The target is an ESAT-6-like protein from a Ktedonobacteraceae bacterium.

Target sequence: MARIHIDTEIMRQLGRRFVEVSEYSHNQLISELQSMTSQIEGDWQGVSRQRYDELFQHWIQSAQSLLNWGQDIGRHLQTTAEQFDTADRS

Starting minibinder sequence: DEDEAKEFEELMRLYLEIVKRSGEDSESVEIVEQLVDPAERVIEGLEEFRAFLKSSKEDPSDEESREEALERNLELLEDGQEASEALRAKLASQ

Co-folded model of the target and the binder:
Amino acid sequence: MARIHIDTEIMRQLGRRFVEVSEYSHNQLISELQSMTSQIEGDWQGVSRQRYDELFQHWIQSAQSLLNWGQDIGRHLQTTAEQFDTADRS
Amino acid sequence: DEDEAKEFEELMRLYLEIVKRSGEDSESVEIVEQLVDPAERVIEGLEEFRAFLKSSKEDPSDEESREEALERNLELLEDGQEASEALRAKLASQ
């Protein structure tokens, strides 16, 4: 039902893409990086490894915060579009 | 793979247009505008890091080449930390 005509369809599409990118594309990127990093553990030691682990953790945490933000935006866009459609019926 | 950061940037720019059209105040619009570039850089940096790690796997038995790859990793990670700090500062201002 196309009641709120200018933004509802765009809002739903954008919301789905935010969730899709956050949950499927970027989560896979992060998982792949964590897996590849763990595979270099065997022979690598010392101060460089400690620095690498610290920087990697901080970067991953920042990316996860961004992806959480993107998921929240995506869900809110879909909910807002639904609320607009419901309000039009009233 | 390298297009993932661009896709996320495009999504954020579309969201910015919706926020502008919804009549949000200028402060809210400005915050979203300032998130776009740091967000893209964080994701783009991770994509570059992944590509680098994949290329380094081609010769895993060469310890000297592995050490050189890991040292270049530290430079990429430091750039990523800079982008990460900029992003977190903007998110916290919301």
């Amino acid at each position: 039902m196309a009641r709120i005509h200018i933004d509802t369809e765009i809002m739903r599409q954008l919301g789905r893409r935010f969730v899709e990118v956050s949950e499927y594309s970027h989560n896979q990127l992060i998982s792949e990086l964590q897996s590849m990093t763990s595979q270099i553990e065997g022979d690598w030691q010392g101060v460089s490894r400690q620095r690498y682990d610290e920087l990697f953790q901080h970067w991953i945490q920042s990316a996860q915060s961004l992806l959480n933000w993107g998921q929240d935006i995506g869900r809110h866009l879909q909910t807002t579009a639904e609320q607009f459609d419901t309000a039009d019926r009233s | 793979d390298e297009d993932e950061a661009k896709e996320f940037e495009e999504l954020m720019r579309l969201y910015l247009e919706i926020v502008k059209r919804s009549g949000e105040d200028s402060e809210s619009v400005e915050i979203v505008e300032q998130l776009v570039d740091p967000a893209e850089r964080v994701i783009e940096g991770l994509e570059e890091f992944r590509a680098f790690l994949k290329s380094s796997k081609e010769d895993p038995s060469d310890e000297e080449s592995r050490e050189e790859a890991l040292e270049r990793n530290l430079e990429l990670l430091e750039d990523g930390q800079e982008a990460s700090e900029a992003l977190r500062a903007k998110l916290a201002s919301q």

All structures here are computed, and every judgement of binding rests on a prediction of the interface rather than a measurement.

## Variant 1: V42I/G45W

In the starting design, the first running best, Val42 packs against the target's Ala63 and makes a backbone hydrogen bond to its Trp59, which the binder's Gly45 only grazes. With V42I/G45W, the modelled interface deteriorates. No reliable pose emerges, and the starting design is kept. A tryptophan may not fit where glycine lay beside the target's indole ring.

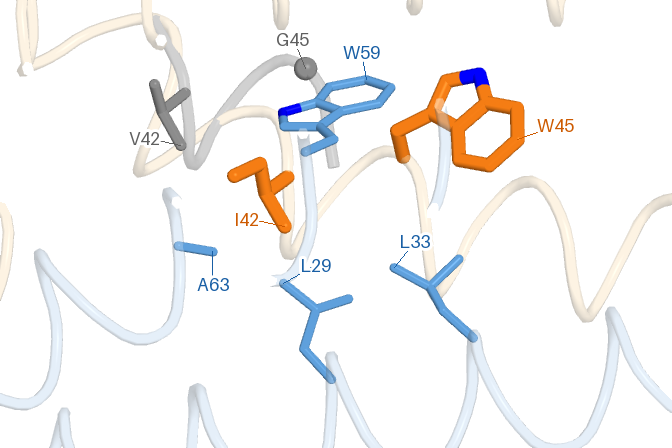
V42I/G45W laid onto the earlier pose near target Trp59 and Ala63, with old side chains gray, new ones orange and target residues blue. Each close-up shows one of several predicted models, with close polar atoms joined by dashes; the text follows the consensus of the predictions, so the two can differ.

## Variant 2: M12E/E47D/G80L

The binder's Met12 rests on target Phe18 and Trp69, while Glu47 and Gly80 brush target Leu29 and Trp59, respectively. These replacements make the modelled interface deteriorate sharply, leaving no trustworthy pose. Burying a carboxylate against aromatic rings is costly, so M12E is a plausible cause, though G80L could also crowd Trp59.

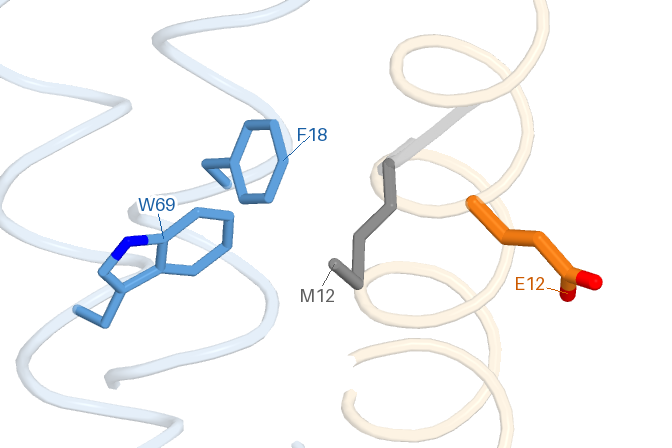
M12E laid onto the earlier pose, with target Phe18 and Trp69.

## Variant 3: F49Y/N73Q

The binder's Phe49 sits among target Leu33, Tyr52, Phe56 and Trp59, and Asn73 lies against the same Tyr52. The modelled interface improves, and F49Y/N73Q becomes the running best.

Tyr49 still packs on Leu33 and now hydrogen-bonds to Tyr52. Gln73 only skims Trp59, and the binder's Val42 loses its backbone hydrogen bond. Tyrosine probably suits this spot because it keeps the ring and offers a hydroxyl to a polar partner, but the two replacements cannot be credited separately.

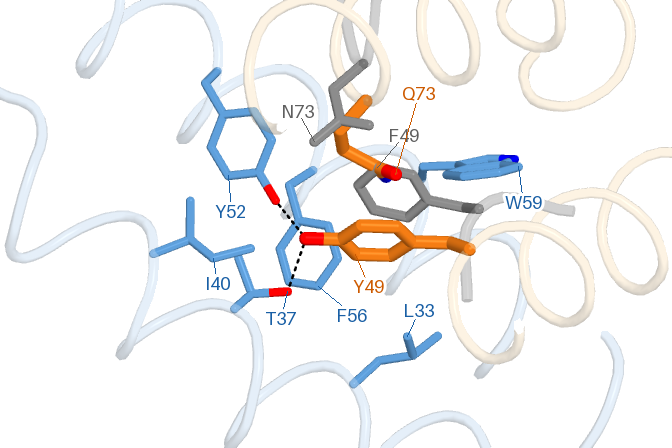
F49Y/N73Q with target Leu33, Tyr52, Phe56 and Trp59.

## Variant 4: Q34E/S61P/L77V

Binder Gln34 and the loop residue Ser61 have no lasting target contact, and Leu77, in the third helix, now leans on target Trp59. Together the replacements improve the modelled interface, so all are carried forward.

Glu34 and Pro61 stay clear of the target, while Val77 packs against its Tyr52, Leu55 and Phe56. The binder's Tyr49 gains Phe56, Phe8 reaches Gly70, and Val42 recovers its hydrogen bond. The shorter valine may let the helices settle closer, although proline could also help by stiffening the loop.

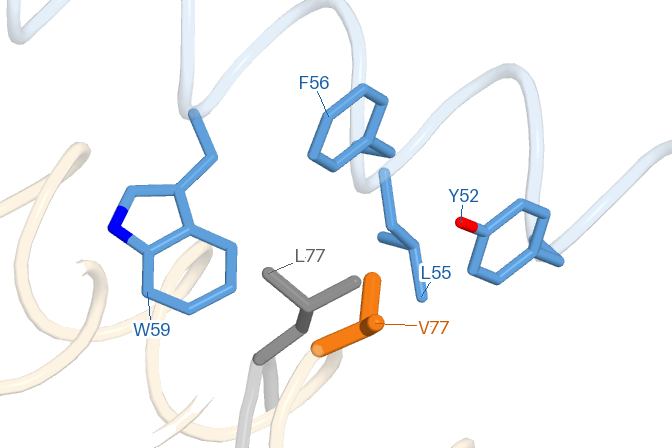
L77V with target Tyr52, Leu55, Phe56 and Trp59.

## Variant 5: Y15S/V42M/G45V/Y49V

The binder's Tyr15 covers target Phe18, Ile73 and Leu77. Its Val42, Gly45 and Tyr49 surround target Trp59, with Tyr49 also bonded to Tyr52. A large deterioration of the modelled interface follows, and the pose is uncertain. Removing two aromatic rings likely leaves hollows in separate hydrophobic patches.

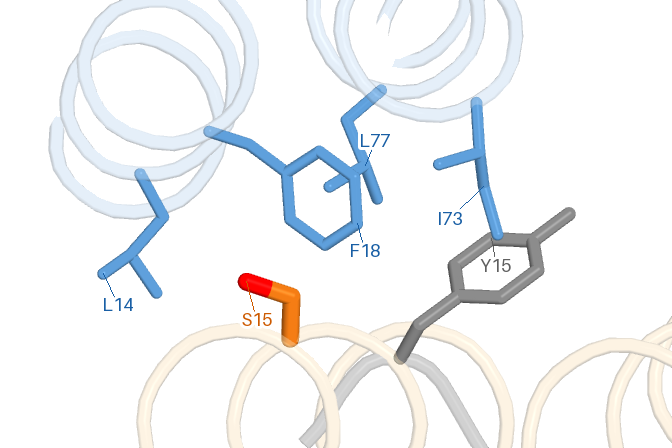
Y15S with target Leu14, Phe18, Ile73 and Leu77.

## Variant 6: A83F/L87K

In the binder's third helix, Ala83 makes no steady contact, whereas Leu87 packs on target Ser62 and Leu66. Here the modelled interface deteriorates greatly, with no dependable pose. Lysine may be bringing charge onto a nonpolar surface, or phenylalanine may be too bulky; this pair alone cannot say which.

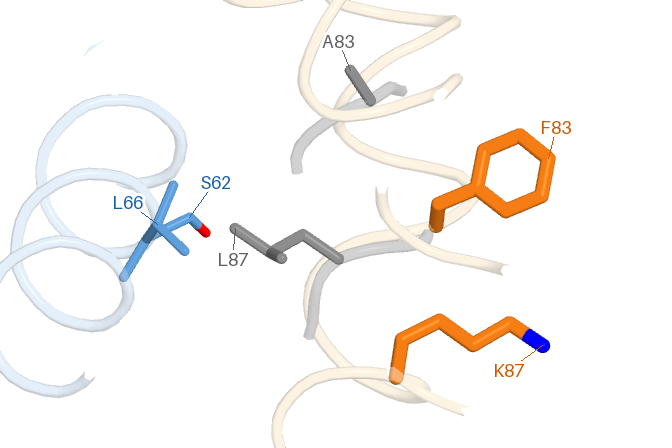
A83F/L87K laid onto the earlier pose, with target Ser62 and Leu66.

## Variant 7: E4F/L46I/E78S/S84L

Binder Glu4 lies against target Tyr24 and Ser25, and Leu46 against Leu29, Leu33 and Trp59. Glu78 grazes target Leu55, and Ser84 grazes His58, Trp59 and Ser62. The modelled interface deteriorates severely, and the binder cannot be placed with confidence. Isoleucine branches nearer the backbone and may fit Leu46's pocket poorly, while Leu84 may need more room than serine had.

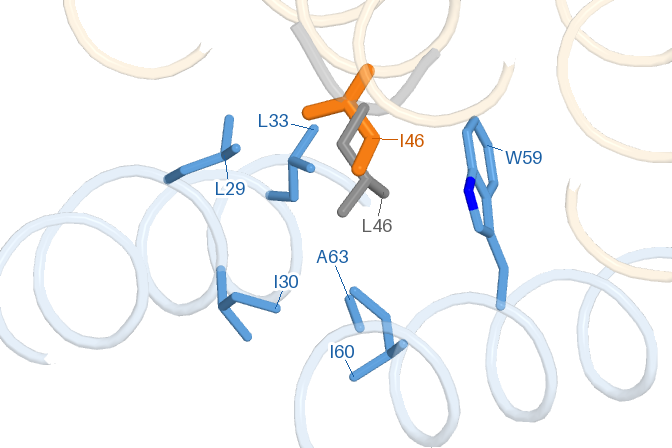
L46I laid onto the earlier pose, with target Leu29, Leu33 and Trp59.

## Variant 8: E2I/A83F

Glu2, at the binder's tip, brushes target Tyr24, and Ala83 has no regular partner. With E2I/A83F the modelled interface is essentially unchanged, so the running best stands.

Ile2 makes no stable contact. Phe83 packs on target Ser65, Leu66 and Trp69, but the pose shifts, costing the binder's Val42 its hydrogen bond and Glu47 and Arg50 their packing on target Leu29. Gains and losses seem to cancel. Since Phe83 is tolerated here, suspicion in variant 6 moves to L87K.

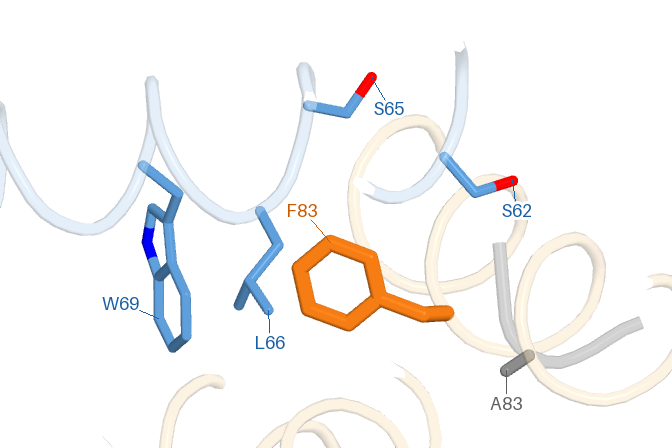
A83F with target Ser65, Leu66 and Trp69, the old binder laid onto the new pose.

## Variant 9: I18W/E78F/S84F

These binder positions touch the target only lightly: Ile18 at Met11 and Leu14, Glu78 at Leu55, and Ser84 around Ser62. Making all three aromatic causes the modelled interface to deteriorate markedly.

Trp18 meets target Asp7, Ile10 and Met11, Phe78 meets His58, and Phe84 meets Ser65, Leu66 and Trp69. However, the pose moves, separating binder Met12 from Trp69 and Tyr15 from target Ile73. The rings appear to win their contacts by displacing established packing.

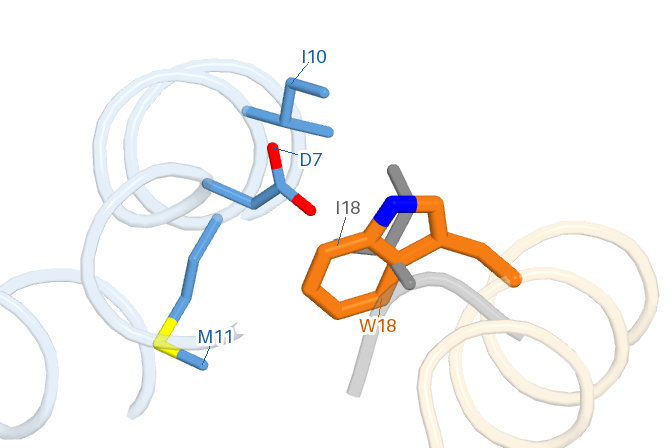
I18W with target Asp7, Ile10 and Met11, the old binder laid onto the new pose.

## Variant 10: G45A/L46I/L70K/S84L

Binder Gly45 and Ser84 skim target Trp59, Leu46 packs between it and Leu29 and Leu33, and Leu70 rests on the target's loop residues Asp43 and Trp44. The modelled interface deteriorates steeply and yields no credible pose. L46I and S84L recur from variant 7, making either a suspect, though Lys70 may also cover Trp44 less well than leucine.

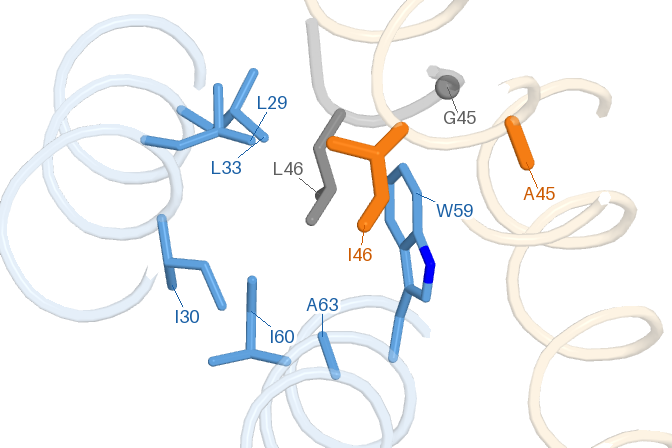
G45A/L46I with target Leu29, Leu33 and Trp59.

## Variant 11: L14Q/S84L

The binder's Leu14 packs on the target's own Leu14, and Ser84 lies lightly against target His58, Trp59 and Ser62. Under these replacements the modelled interface deteriorates heavily.

Gln14 keeps its partner, and Leu84 merely grazes target Ser62, Ser65 and Trp69. The pose shifts, pulling binder Phe8 and Ala39 off target Leu66, and Met12 off Trp69. Every enlargement of Ser84 has accompanied a large setback, which suggests that space there is tight.

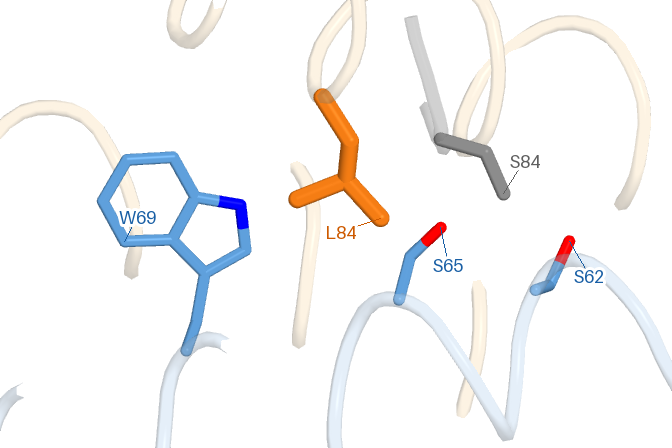
S84L with target Ser62, Ser65 and Trp69, the old binder laid onto the new pose.

## Variant 12: M12H/Y15L

Binder Met12 and Tyr15 share target Phe18, with Met12 also reaching Trp69 and Tyr15 reaching Ile73 and Leu77. The outcome is a major deterioration of the modelled interface, without a convincing pose. Histidine is more polar than methionine and leucine smaller than tyrosine, so either may cover this hydrophobic patch inadequately.

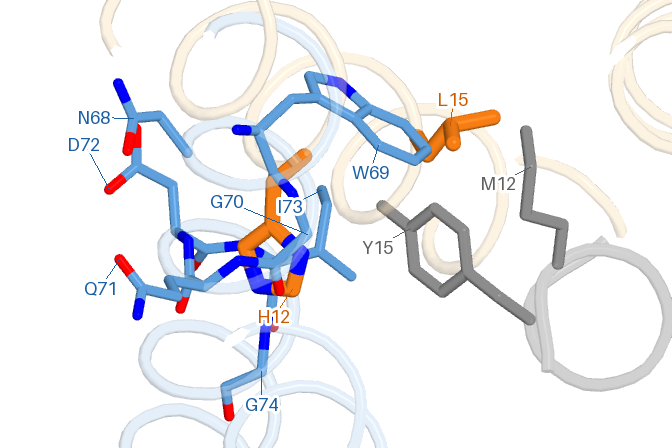
M12H/Y15L laid onto the earlier pose, with target residues Asn68 to Gly74.

## Variant 13: L11F/L46Y/K54Q/K57E

The binder's Leu11 packs on target Leu14, Arg17, Phe18 and Val21, and Leu46 on Leu29, Leu33 and Trp59. Lys54 forms a salt bridge with target Glu32 and packs on Met36, while Lys57 hydrogen-bonds to Gln39. The modelled interface deteriorates.

Tyr46 keeps leucine's partners and adds a hydrogen bond to Glu32, but Phe11 loses target Leu14, and both lysine interactions vanish. In the shifted pose, binder Phe8 leaves Phe18 and Met12 leaves Trp69. The new bond apparently cannot repay these losses.

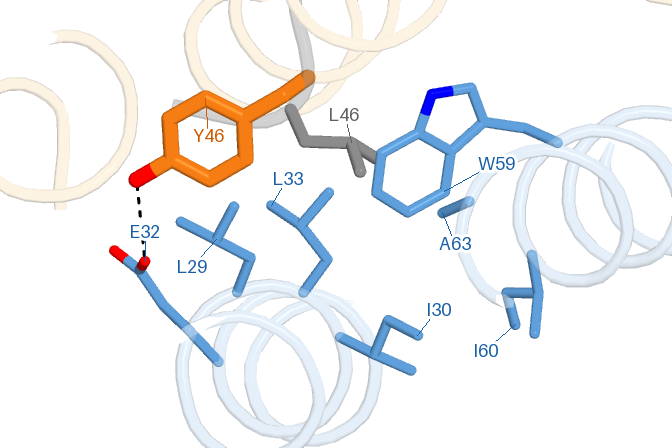
L46Y with target Leu29, Glu32, Leu33 and Trp59.

## Variant 14: E2D/S22D/L35E/L74A

Binder Glu2 and Ser22 just reach target Tyr24 and Ile6, respectively, while Leu35 packs on Trp69 and Leu74 on Trp44. This set makes the modelled interface deteriorate drastically, and no pose is reliable. Both tryptophans probably lose hydrophobic cover, one leucine giving way to a charge and the other to a mere methyl group.

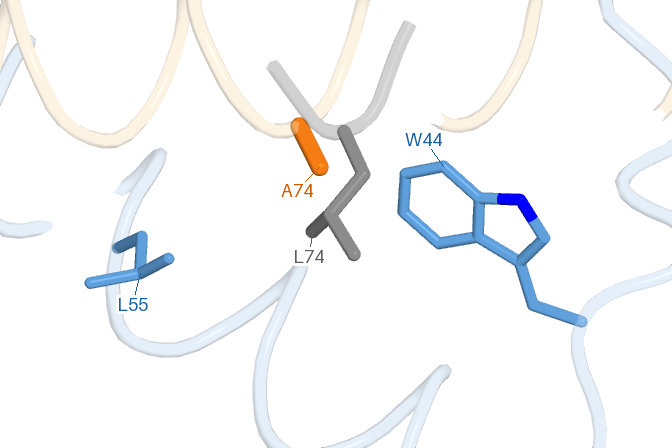
L74A laid onto the earlier pose, with target Trp44 and Leu55.

## Variant 15: D1S/E4F/R50H/L76I

The binder's Asp1 has no steady partner, Glu4 lies on target Tyr24 and Ser25, and Leu76 brushes Trp59. Arg50 packs on target Leu29, Leu33 and Met36 and forms a salt bridge with Glu32. The modelled interface improves, making this variant the running best.

Ser1 remains free, Phe4 extends its position's packing to target Gln28 and Leu29, and Ile76 settles against Trp59. His50 hydrogen-bonds to Glu32, while the salt bridges from both Arg50 and binder Lys54 are gone. Added nonpolar packing plausibly outweighs those ion pairs, though no replacement is isolated. E4F now looks an unlikely culprit in variant 7.

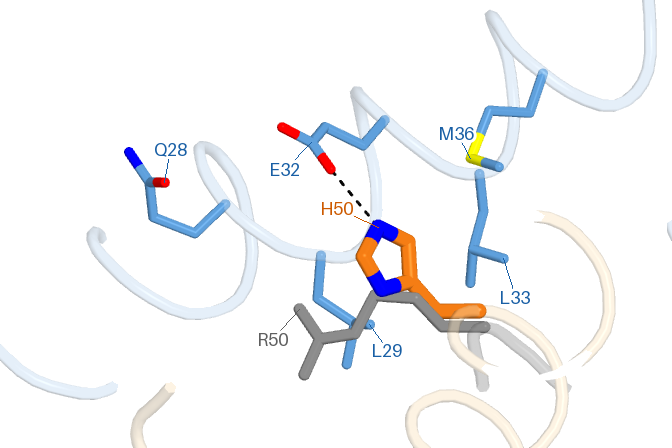
R50H with target Leu29, Glu32, Leu33 and Met36.

## Variant 16: F8L/E47H/K54L

Binder Phe8 spans target Phe18, Leu66 and Gly70, Glu47 rests on Leu29, and Lys54 now only grazes Met36. With these replacements, the modelled interface deteriorates substantially.

His47 keeps Leu29 and Leu54 packs on Met36, but Leu8 holds only Leu66. The binder's Phe4 also loses Gln28 and Leu29, and Tyr15 loses its packing on Trp69. Leucine seems too small to bridge the two target helices as phenylalanine does.

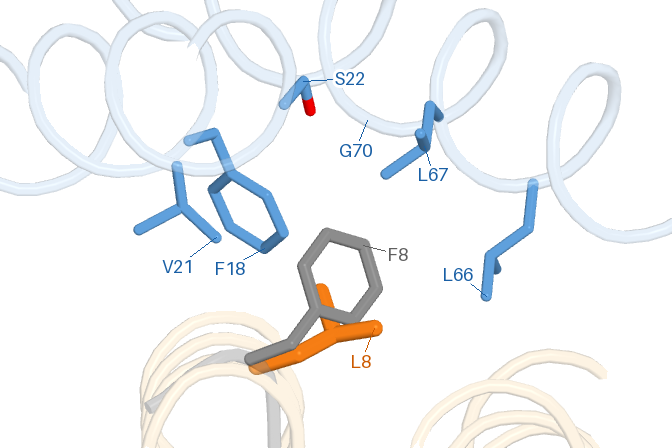
F8L with target Phe18, Leu66 and Gly70.

## Variant 17: I18V/L87K

The binder's Ile18 packs on target Met11, and Leu87 on Ser62 and Leu66. The modelled interface deteriorates by a wide margin.

Val18 retains Met11, whereas Lys87 has no lasting contact. The pose shifts, and binder Met12 and Tyr15 both leave target Trp69. Loss of the nonpolar contact at position 87 is the likelier cause.

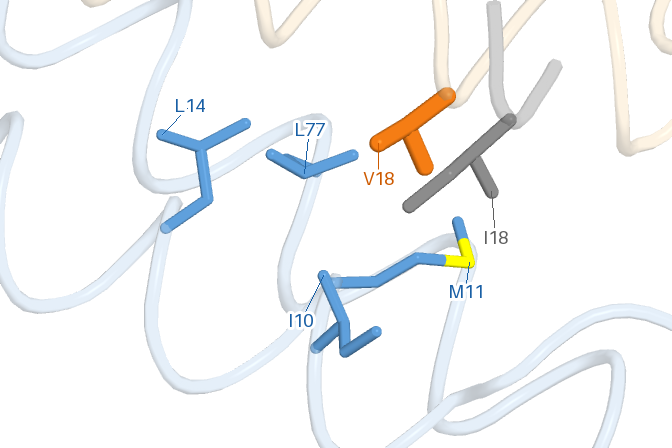
I18V with target Met11 and Leu14, the old binder laid onto the new pose.

## Variant 18: E2I/L87K

Binder Glu2 skims target Tyr24, while Leu87 lies on Ser62 and Leu66. A sharp deterioration of the modelled interface results.

Ile2 grazes target Leu29, Lys87 again finds no partner, and the displaced binder's Met12 and Tyr15 lose Trp69. Because E2I was tolerated in variant 8 and L87K has fared poorly in three different pairings, the lysine is probably responsible.

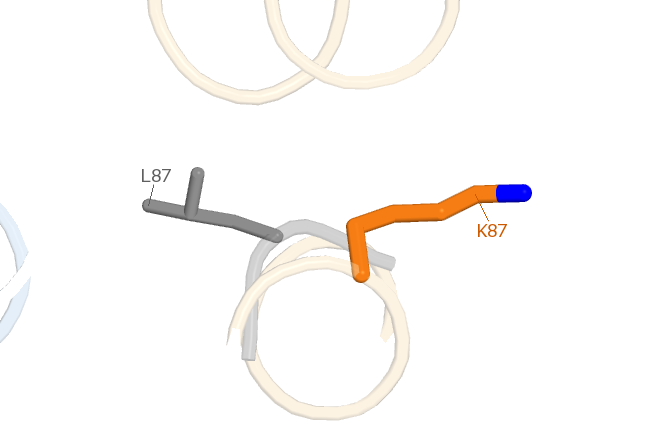
L87K, with the old binder laid onto the new pose and no target residue near enough to draw.

## Variant 19: E2R/R21K/L46M/I76V

The binder's Glu2 brushes target Tyr24, Arg21 has no regular contact, Leu46 packs on Leu29, Leu33 and Trp59, and Ile76 also packs on Trp59. The modelled interface deteriorates, so the running best is retained.

Arg2 grazes target Glu20 and Val21, and Lys21 reaches Ile4. Met46 trades Leu33 for Ile30, Val76 loses Trp59, and binder Phe4 loses Gln28. Thinner packing around Leu33 and Trp59 may explain the decline.

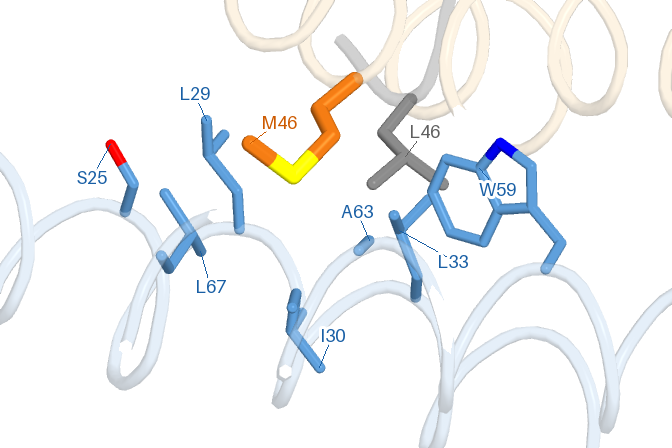
L46M with target Leu29, Ile30, Leu33 and Trp59.

## What the predictions favor

The best design overall is variant 15, which carries D1S/E4F/Q34E/R50H/F49Y/S61P/N73Q/L76I/L77V. Its modelled interface is confidently predicted and greatly improved over the start.

Final sequence: SEDFAKEFEELMRLYLEIVKRSGEDSESVEIVEELVDPAERVIEGLEEYHAFLKSSKEDPPDEESREEALERQLEIVEDGQEASEALRAKLASQ

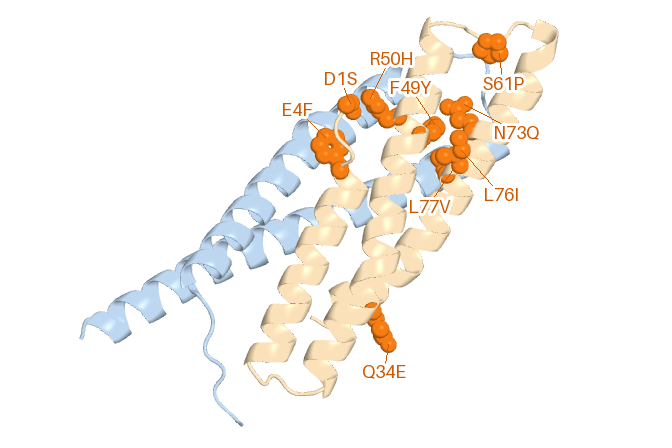
The final complex, with the target pale blue, the binder pale orange and side chains that differ from the start as orange spheres.

The predictions favor close hydrophobic packing from all three binder helices, although replacements always came in groups, so each preference is an inference. In the first helix, aromatic Phe8 and Tyr15, with nonpolar Leu11 and Met12, cover the target surface around Phe18 and Trp69, while Phe4 reaches Tyr24 and Leu29. Around target Trp59, the favored binder residues are leucine at 46, tyrosine at 49 bonded to target Tyr52, and compact aliphatic side chains at 76 and 77. Binder leucines 35, 70 and 87 shield target Trp69, Trp44 and Leu66, respectively. Polar contacts, such as binder Glu7 with target Arg17 and His50 with Glu32, complete the interface.

The predictions disfavor charge at binder positions 12, 35 and especially 87, smaller side chains at 8 and 15, and enlargement of Gly45, Gly80 or Ser84. They also argue against added bulk that gains contacts only by shifting the binder off its packing on target Trp69.